# A nanobody against the ester cyclase of Labilithrix luteola

The surface this nanobody covers on the ester cyclase is built from helices, neighboring loops and a little of a strand. It is mostly nonpolar, with a glutamate and an arginine among the greasy side chains.

Target: MNHSPSTPNPPAGPKGLVPIVRAMREGIPDLRYRIDDLIVTDDAAAVRLWVTGTHEGSLFGLAPTHRRFEVAQMNFERFREGRIVAHHRLTDELGMMRQLGIVG

Starting nanobody: QVQLQESGGGLVMTGGSLRLSCAVSGRTSSVKAVAWFRQAPGKEREFVSGMNLLLGATYSADSVKDRFTISRDKTKNTVYLQMNSLKPEDTAVYYCAAASSFFAFLDEDESSYGYWGQGTQVTVSS

Computed backbone of the complex, before any changes:
Amino acid sequence: MNHSPSTPNPPAGPKGLVPIVRAMREGIPDLRYRIDDLIVTDDAAAVRLWVTGTHEGSLFGLAPTHRRFEVAQMNFERFREGRIVAHHRLTDELGMMRQLGIVG
Amino acid sequence: QVQLQESGGGLVMTGGSLRLSCAVSGRTSSVKAVAWFRQAPGKEREFVSGMNLLLGATYSADSVKDRFTISRDKTKNTVYLQMNSLKPEDTAVYYCAAASSFFAFLDEDESSYGYWGQGTQVTVSS
Repeated sequence: MNHSPSTPNPPAGPKGLVPIVRAMREGIPDLRYRIDDLIVTDDAAAVRLWVTGTHEGSLFGLAPTHRRFEVAQMNFERFREGRIVAHHRLTDELGMMRQLGIVG
Repeated sequence: QVQLQESGGGLVMTGGSLRLSCAVSGRTSSVKAVAWFRQAPGKEREFVSGMNLLLGATYSADSVKDRFTISRDKTKNTVYLQMNSLKPEDTAVYYCAAASSFFAFLDEDESSYGYWGQGTQVTVSS
């Protein structure tokens, strides 16, 4: 499992596309990721980024709202002997759903 | 803390049906998604089906999407897996897992799920 965003779009590894990313891109064709902070130590990396896009397709079965969103995401990875041994991701998912008008 | 308790496993003939239950207790407000995984003997644990607990949206692996249905009873904090048209290949220990992310229900990677039940055995015989 490798989730190291380093460009406006998430990198596509050999099997790096997961159903979440596929569903997001179907609902949000202009989906973009922008890295704001990167902290790397001998055994860890932390990434703070923004996820943006416009709800122009079907997302989780919901018809397009045509609304734009912009939310933060944080990733933390721990390495040991060159291997990723822990991966944590936190996305402002409620913020996204509020901006899209899906929840109040 | 979140606790998950599976039940409903057992022995069933090919073509039969079972309904698994996953009772969710503890800090249930932190549970945003629930999924079922399974592990057959000698194989890696694999994703079966997941549910977003806010919207009720579901996602199932291609191998089971026509036969298995995930559902829930909000009043009992219980998530179900209805398994129809069972095959010997469905024999496995089935695990319920929970995540604090609403979008995790689409994530087949087990590392996105922080809480796990002990598993329940399903055996499908000829």

All structures and outcomes here are computed rather than measured, so read every effect on binding as a prediction. Numbering runs sequentially along each chain, without an antibody scheme. Mutations are always in the binder, and each variant is built on and compared with the baseline, the best design so far.

## The CDR2 and CDR3 loops

Problem: The starting design has no reliable pose, so we cannot say what N52 in CDR2 or E108 in CDR3 touches. Is binding worse or better with N52M+E108M?

Solution: Better, by prediction, and this becomes the baseline. M52 rests on target F60 and M108 on target P19. Methionine plausibly suits these nonpolar partners, though we cannot divide the credit.

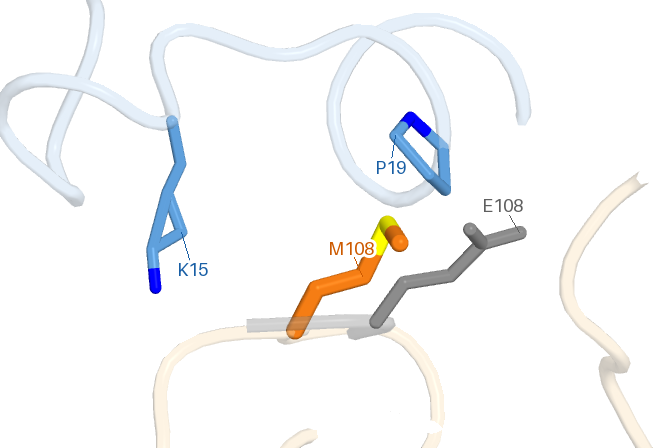
E108M near target K15 and P19, with the old side chain gray, the new one orange and target residues blue. Each close-up shows one of several predicted models, with close polar atoms joined by dashes; the text counts only contacts that most of the models share.

Problem: In CDR3, L106 lies against target I20 and F60, while S111 grazes target H87. Would you keep L106T+S111L or drop it?

Solution: Either way; predicted binding hardly moves, and the baseline stays. The pose shifts, bringing T106 to target P19 and binder F103 to target I20, which may offset the lost packing. L111 finds no lasting partner.

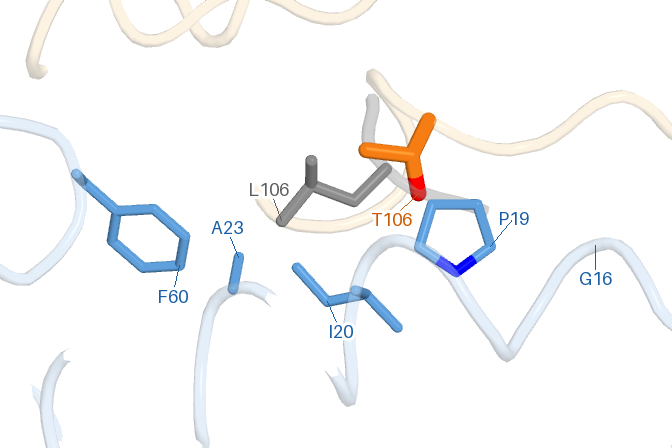
L106T with target P19, I20, A23 and F60.

Problem: CDR3's F103 nestles among target F60, E93, M96 and M97, with a backbone hydrogen bond to E93. L106 touches target I20 and F60. Does F103R+L106Q gain or lose affinity?

Solution: It loses a great deal of predicted affinity. No reliable pose emerges, probably because charged and polar groups suit this largely greasy patch poorly.

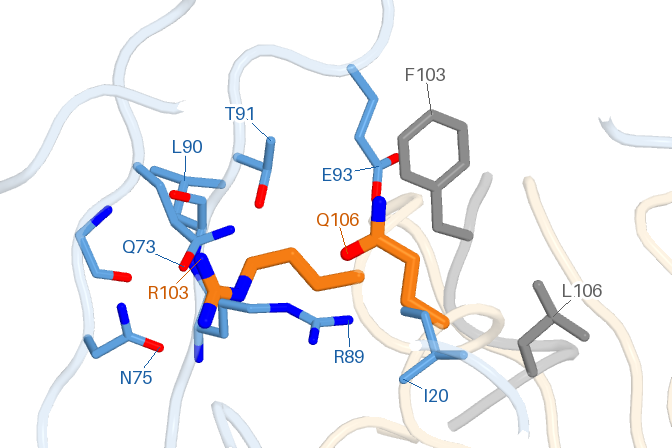
F103R+L106Q laid onto the baseline pose, near target I20, R89 and E93.

Problem: Take the same two residues, both touching target F60. How does F103G+L106F look for binding?

Solution: Poor; predicted binding deteriorates sharply, and the placement becomes uncertain. Glycine removes the side chain at 103, and a ring at 106 apparently cannot compensate.

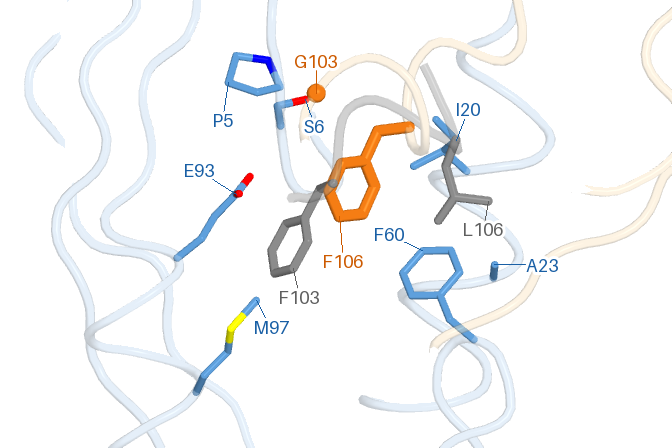
F103G+L106F with target I20, F60, E93 and M97.

Problem: CDR2's L55 touches target I102, while F103 and F105 share target F60. Is binding worse or better with L55A+F103Y+F105L?

Solution: Far worse in the model, with no dependable pose. Two side chains shrink and another gains a hydroxyl that may be costly to bury; any of them could be responsible.

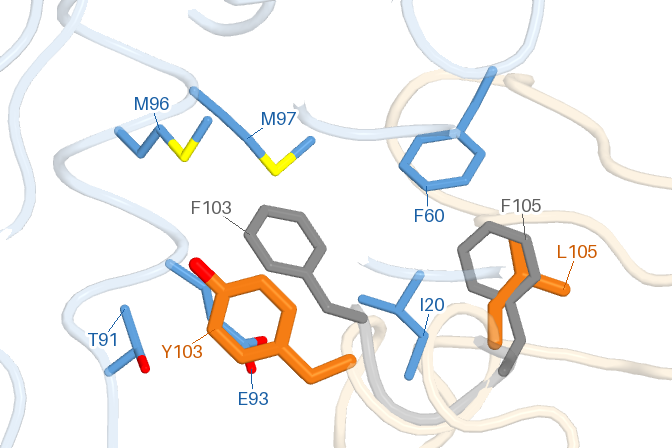
F103Y+F105L with target I20, F60, E93, M96 and M97.

Problem: Now change only F105, which leans on target F60. Would you keep F105T or drop it?

Solution: Drop it; predicted binding suffers badly, and no clear pose remains. In this loop the ring may supply packing or support a shape that threonine does not.

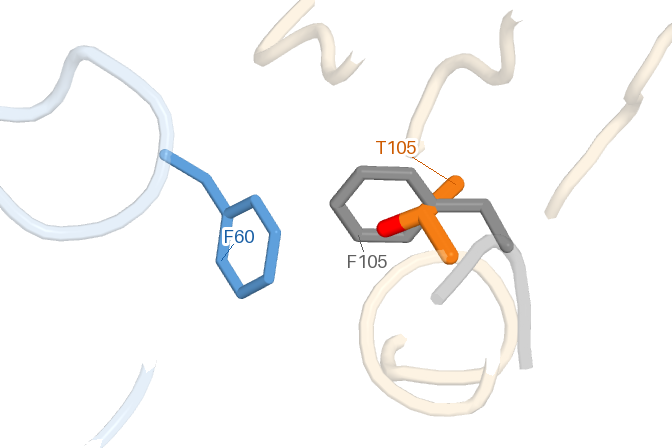
F105T beside target F60.

## Around the target's E93 helix

Problem: M52 touches target F60. F102 and F103 both lie against target E93 and M97 and make backbone hydrogen bonds to E93. Does M52D+F102L+F103L gain or lose affinity?

Solution: It is predicted to lose heavily, and cannot be placed with confidence. A charge near F60 and the removal of aromatic surface are both plausible causes.

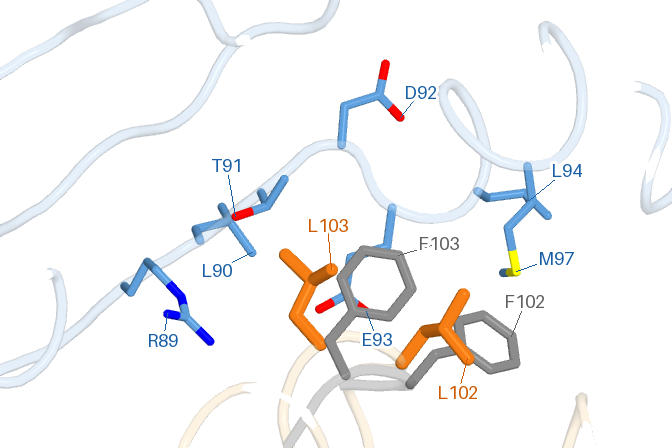
F102L+F103L laid onto the baseline pose, near target E93, L94 and M97.

Problem: Consider F102 alone, against target E93 and M97. How does F102Y look for binding?

Solution: Promising: predicted binding improves, giving a new baseline. Y102 keeps those contacts, including the backbone hydrogen bond, and reaches target L94, while binder L106 leaves target F60. The longer aromatic side chain may cover the helix better.

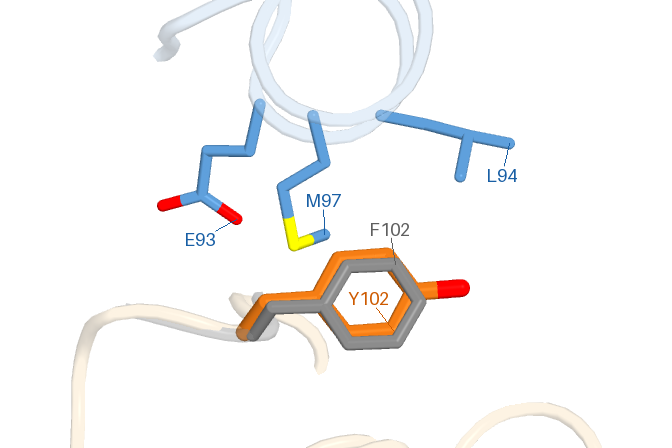
F102Y with target E93, L94 and M97.

## Around target I20 and F60

Problem: L106 now rests on target I20. Is binding worse or better with L106W?

Solution: Far worse, the prediction says, and there is no trustworthy pose. The loop as it stands may be unable to accommodate so large a ring.

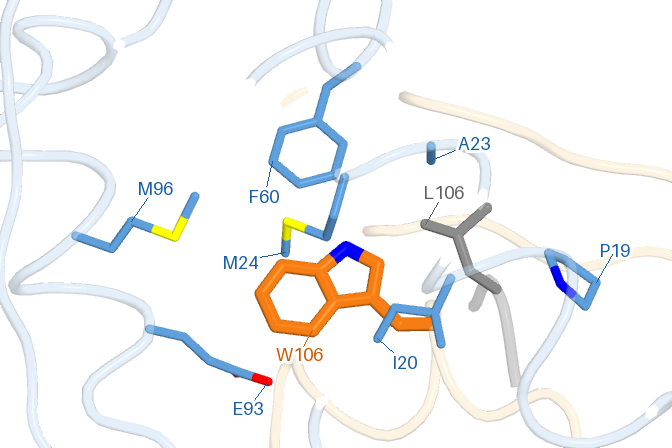
L106W laid onto the baseline pose, near target I20, A23 and F60.

Problem: CDR2's A57 and CDR3's F105 touch target F60, and L106 touches target I20. Would you keep A57I+F105P+L106W or drop it?

Solution: Keep it; predicted binding improves greatly, and all three mutations enter the baseline. I57 spans target F60 and L62. W106 lies against target A23 and F60, and its backbone hydrogen-bonds to that of target I20. P105 has no stable contact. Elsewhere, binder M52 and L55 leave F60, L55 gains target V103, and binder Y59 leaves target P19.

The tryptophan that fares badly alone thus fits in different company. Perhaps proline reshapes the loop or frees room beside F60, but its effect cannot be separated from that of I57.

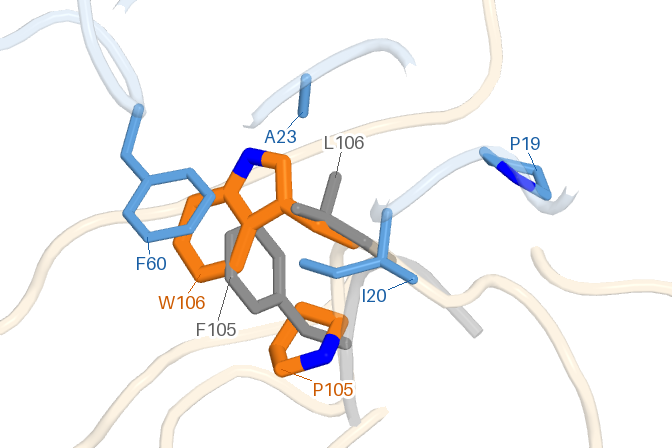
F105P+L106W with target P19, I20, A23 and F60.

## The V103 edge of the target and the binder's CDRs

Problem: CDR2's L54 sits against target V103. Does L54N gain or lose affinity?

Solution: It loses much of its predicted affinity, along with any clear pose. An amide may be a poorer partner for valine, at least in this background.

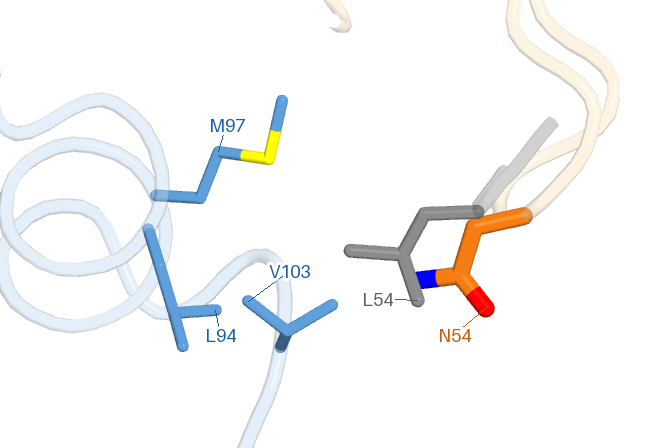
L54N with target L94, M97 and V103.

Problem: L54 touches target V103, whereas CDR1's A33 and CDR3's S111 have no regular partner. How does A33S+L54N+S111G look for binding?

Solution: Unremarkable, with predicted binding about unchanged, so the baseline stays. N54 only brushes target M97 and V103. Binder M52 trades target M97 for F60, Y102 meets target L94, and W106 replaces binder D107 against target I20. This repacking may compensate, but the contacts do not explain how mutations away from the target make asparagine tolerable.

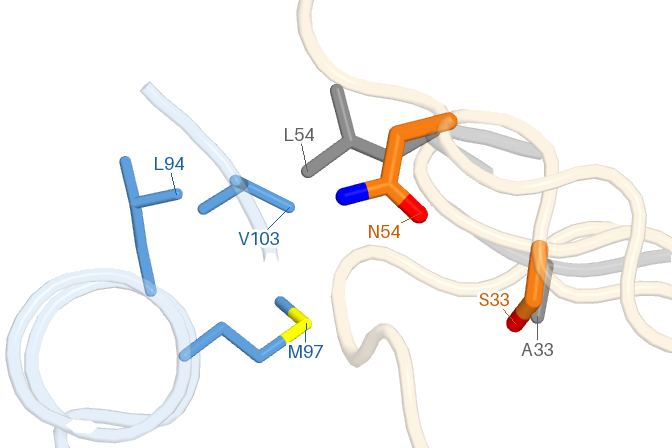
A33S+L54N with target L94, M97 and V103.

Problem: L54 meets target V103, CDR3's S101 hydrogen-bonds to target E93, and D109 makes no lasting contact. Is binding worse or better with L54V+S101K+D109Y?

Solution: Much worse, as modeled, with no settled pose. Lysine might seem to suit a glutamate, but it may be too long for serine's place. The other mutations could also contribute.

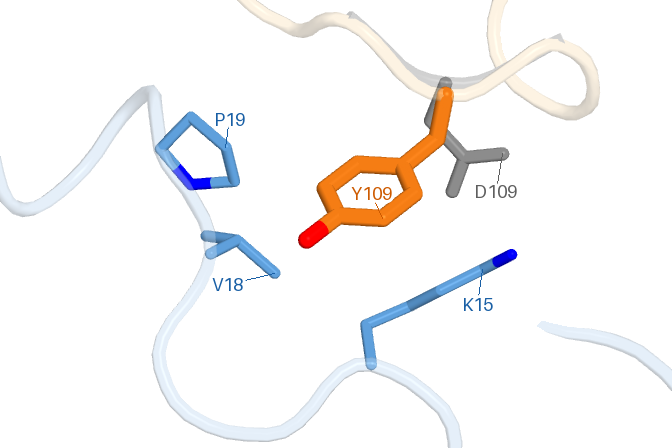
D109Y laid onto the baseline pose, near target K15, V18 and P19.

Problem: L54 touches target V103, and F103 lies between target F60 and the E93 helix. D107 rests on target I20 and forms a salt bridge with target R89. Would you keep L54W+F103R+D107Y or drop it?

Solution: Drop it; expected binding falls steeply, and the pose is unresolved. Losing both the ring at 103 and the charge at 107 probably hurts, as may extra bulk at 54.

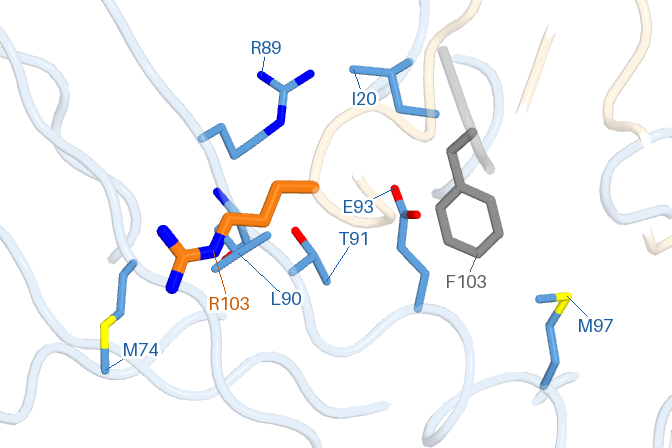
F103R laid onto the baseline pose, near target I20, R89, E93 and M97.

## The periphery of the interface

Problem: CDR1's K32 has no consistent contact with the target. Does K32G gain or lose affinity?

Solution: It loses predicted affinity by a wide margin. G32 also lacks a partner, but the pose shifts, separating binder W106 from target A23 and binder D107 from target I20. Glycine's flexibility may unsettle the neighboring loops.

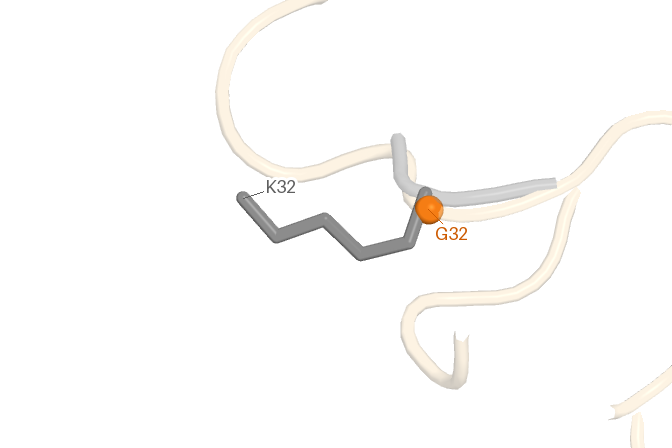
K32G with the old binder laid onto the new pose and no target residue close enough to draw.

Problem: S111 likewise has no stable partner on the target. How does S111G look for binding?

Solution: Unremarkable; computed binding is about the same, and the baseline stands. G111 makes no lasting contact either, suggesting that this side chain matters little.

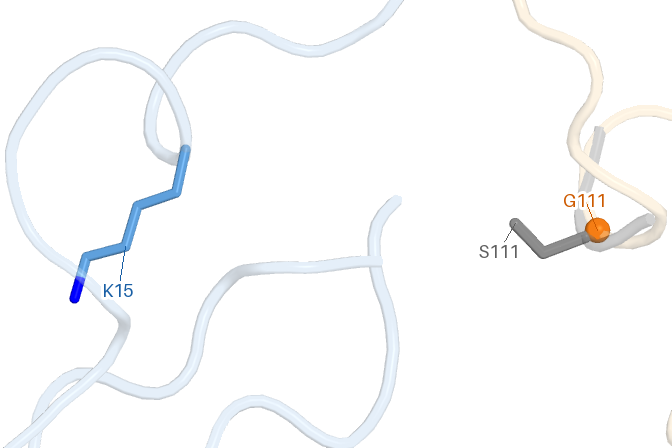
S111G with target K15.

## Contacts with target E93, I20 and V103

Problem: S101 hydrogen-bonds to target E93. Is binding worse or better with S101D?

Solution: Far worse by prediction, with no credible pose. Aspartate likely replaces a hydrogen bond donor with a negative charge that repels the glutamate.

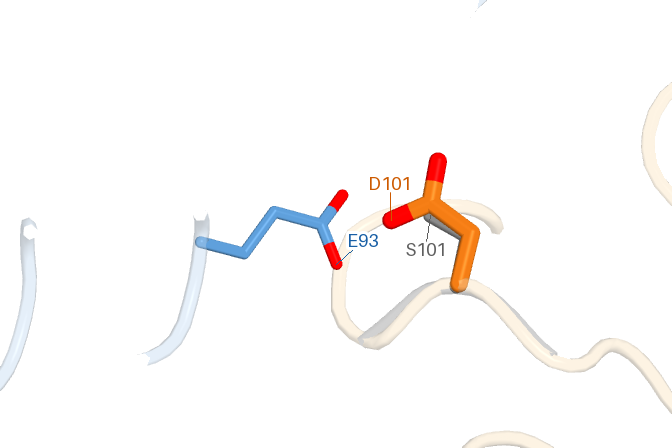
S101D laid onto the baseline pose, beside target E93.

Problem: W106 touches target A23 and F60 and hydrogen-bonds backbone to backbone with I20. Binder A33 and E110 lack regular partners. Would you keep A33S+W106E+E110P or drop it?

Solution: Drop it; modeled binding suffers severely, and the placement is uncertain. A charge replacing the ring on a nonpolar patch is the likeliest cause, though P110 could also distort CDR3.

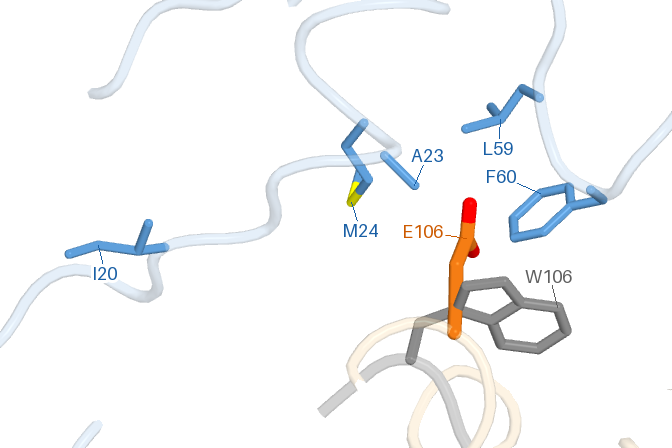
W106E with target I20, A23 and F60.

Problem: Return to L54, against target V103. Does L54F gain or lose affinity?

Solution: The predicted loss is large. F54 still touches V103, but binder M52, L55 and W106 lose target M97, V103 and A23, respectively. Binder Y59 gains target P19 and W106 gains target I20. The larger ring seems to keep its own contact at its neighbors' expense.

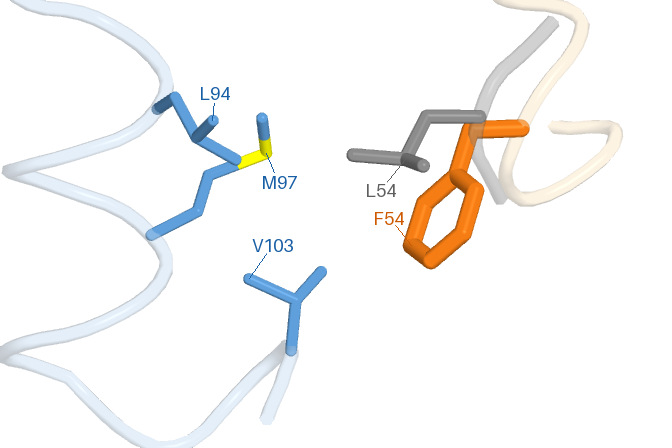
L54F with target L94, M97 and V103.

## The whole interface

The best design is N52M+A57I+F102Y+F105P+L106W+E108M. It is predicted to bind far better than the start, with a confidently modeled interface.

Final nanobody: QVQLQESGGGLVMTGGSLRLSCAVSGRTSSVKAVAWFRQAPGKEREFVSGMMLLLGITYSADSVKDRFTISRDKTKNTVYLQMNSLKPEDTAVYYCAAASSYFAPWDMDESSYGYWGQGTQVTVSS

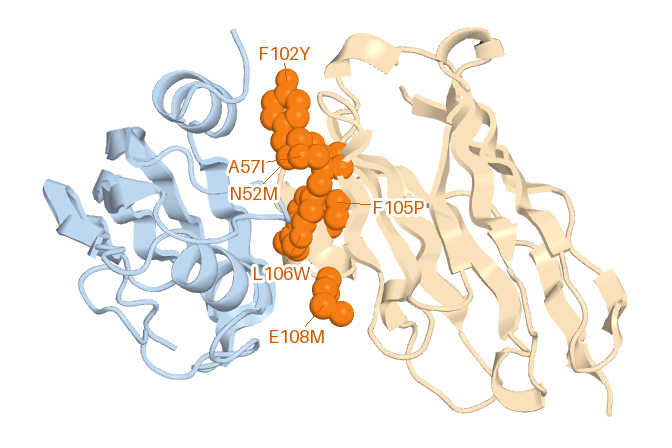
The final complex, with the target pale blue, the binder pale orange and side chains that differ from the start as orange spheres.

What, then, does this target want? The predictions favor aromatic side chains in CDR3: Y102 against target E93 and M97, F103 among target F60, E93, M96 and M97, and W106 against target A23 and F60. That tryptophan is favored together with P105 and I57, and disfavored when introduced alone.

Around the rings, the predictions favor nonpolar, nonaromatic side chains: M52 on target M97, L54 and L55 on target V103, I57 on target F60 and L62, and M108 on target P19. Polar contacts appear to position this packing. Target E93 takes hydrogen bonds from the small S101 and the backbone of binder residues 102 and 103, target I20 pairs with the backbone of W106, and target R89 pairs with the acidic D107.

The predictions argue against an acid at binder position 101, a bulky ring at 54 and glycine at 32, even though K32 has no steady partner. Asparagine at 54 is tolerated only with accompanying mutations. Replacing F103 or putting a charge at 106 also looks unfavorable, although that evidence comes entirely from combined mutations.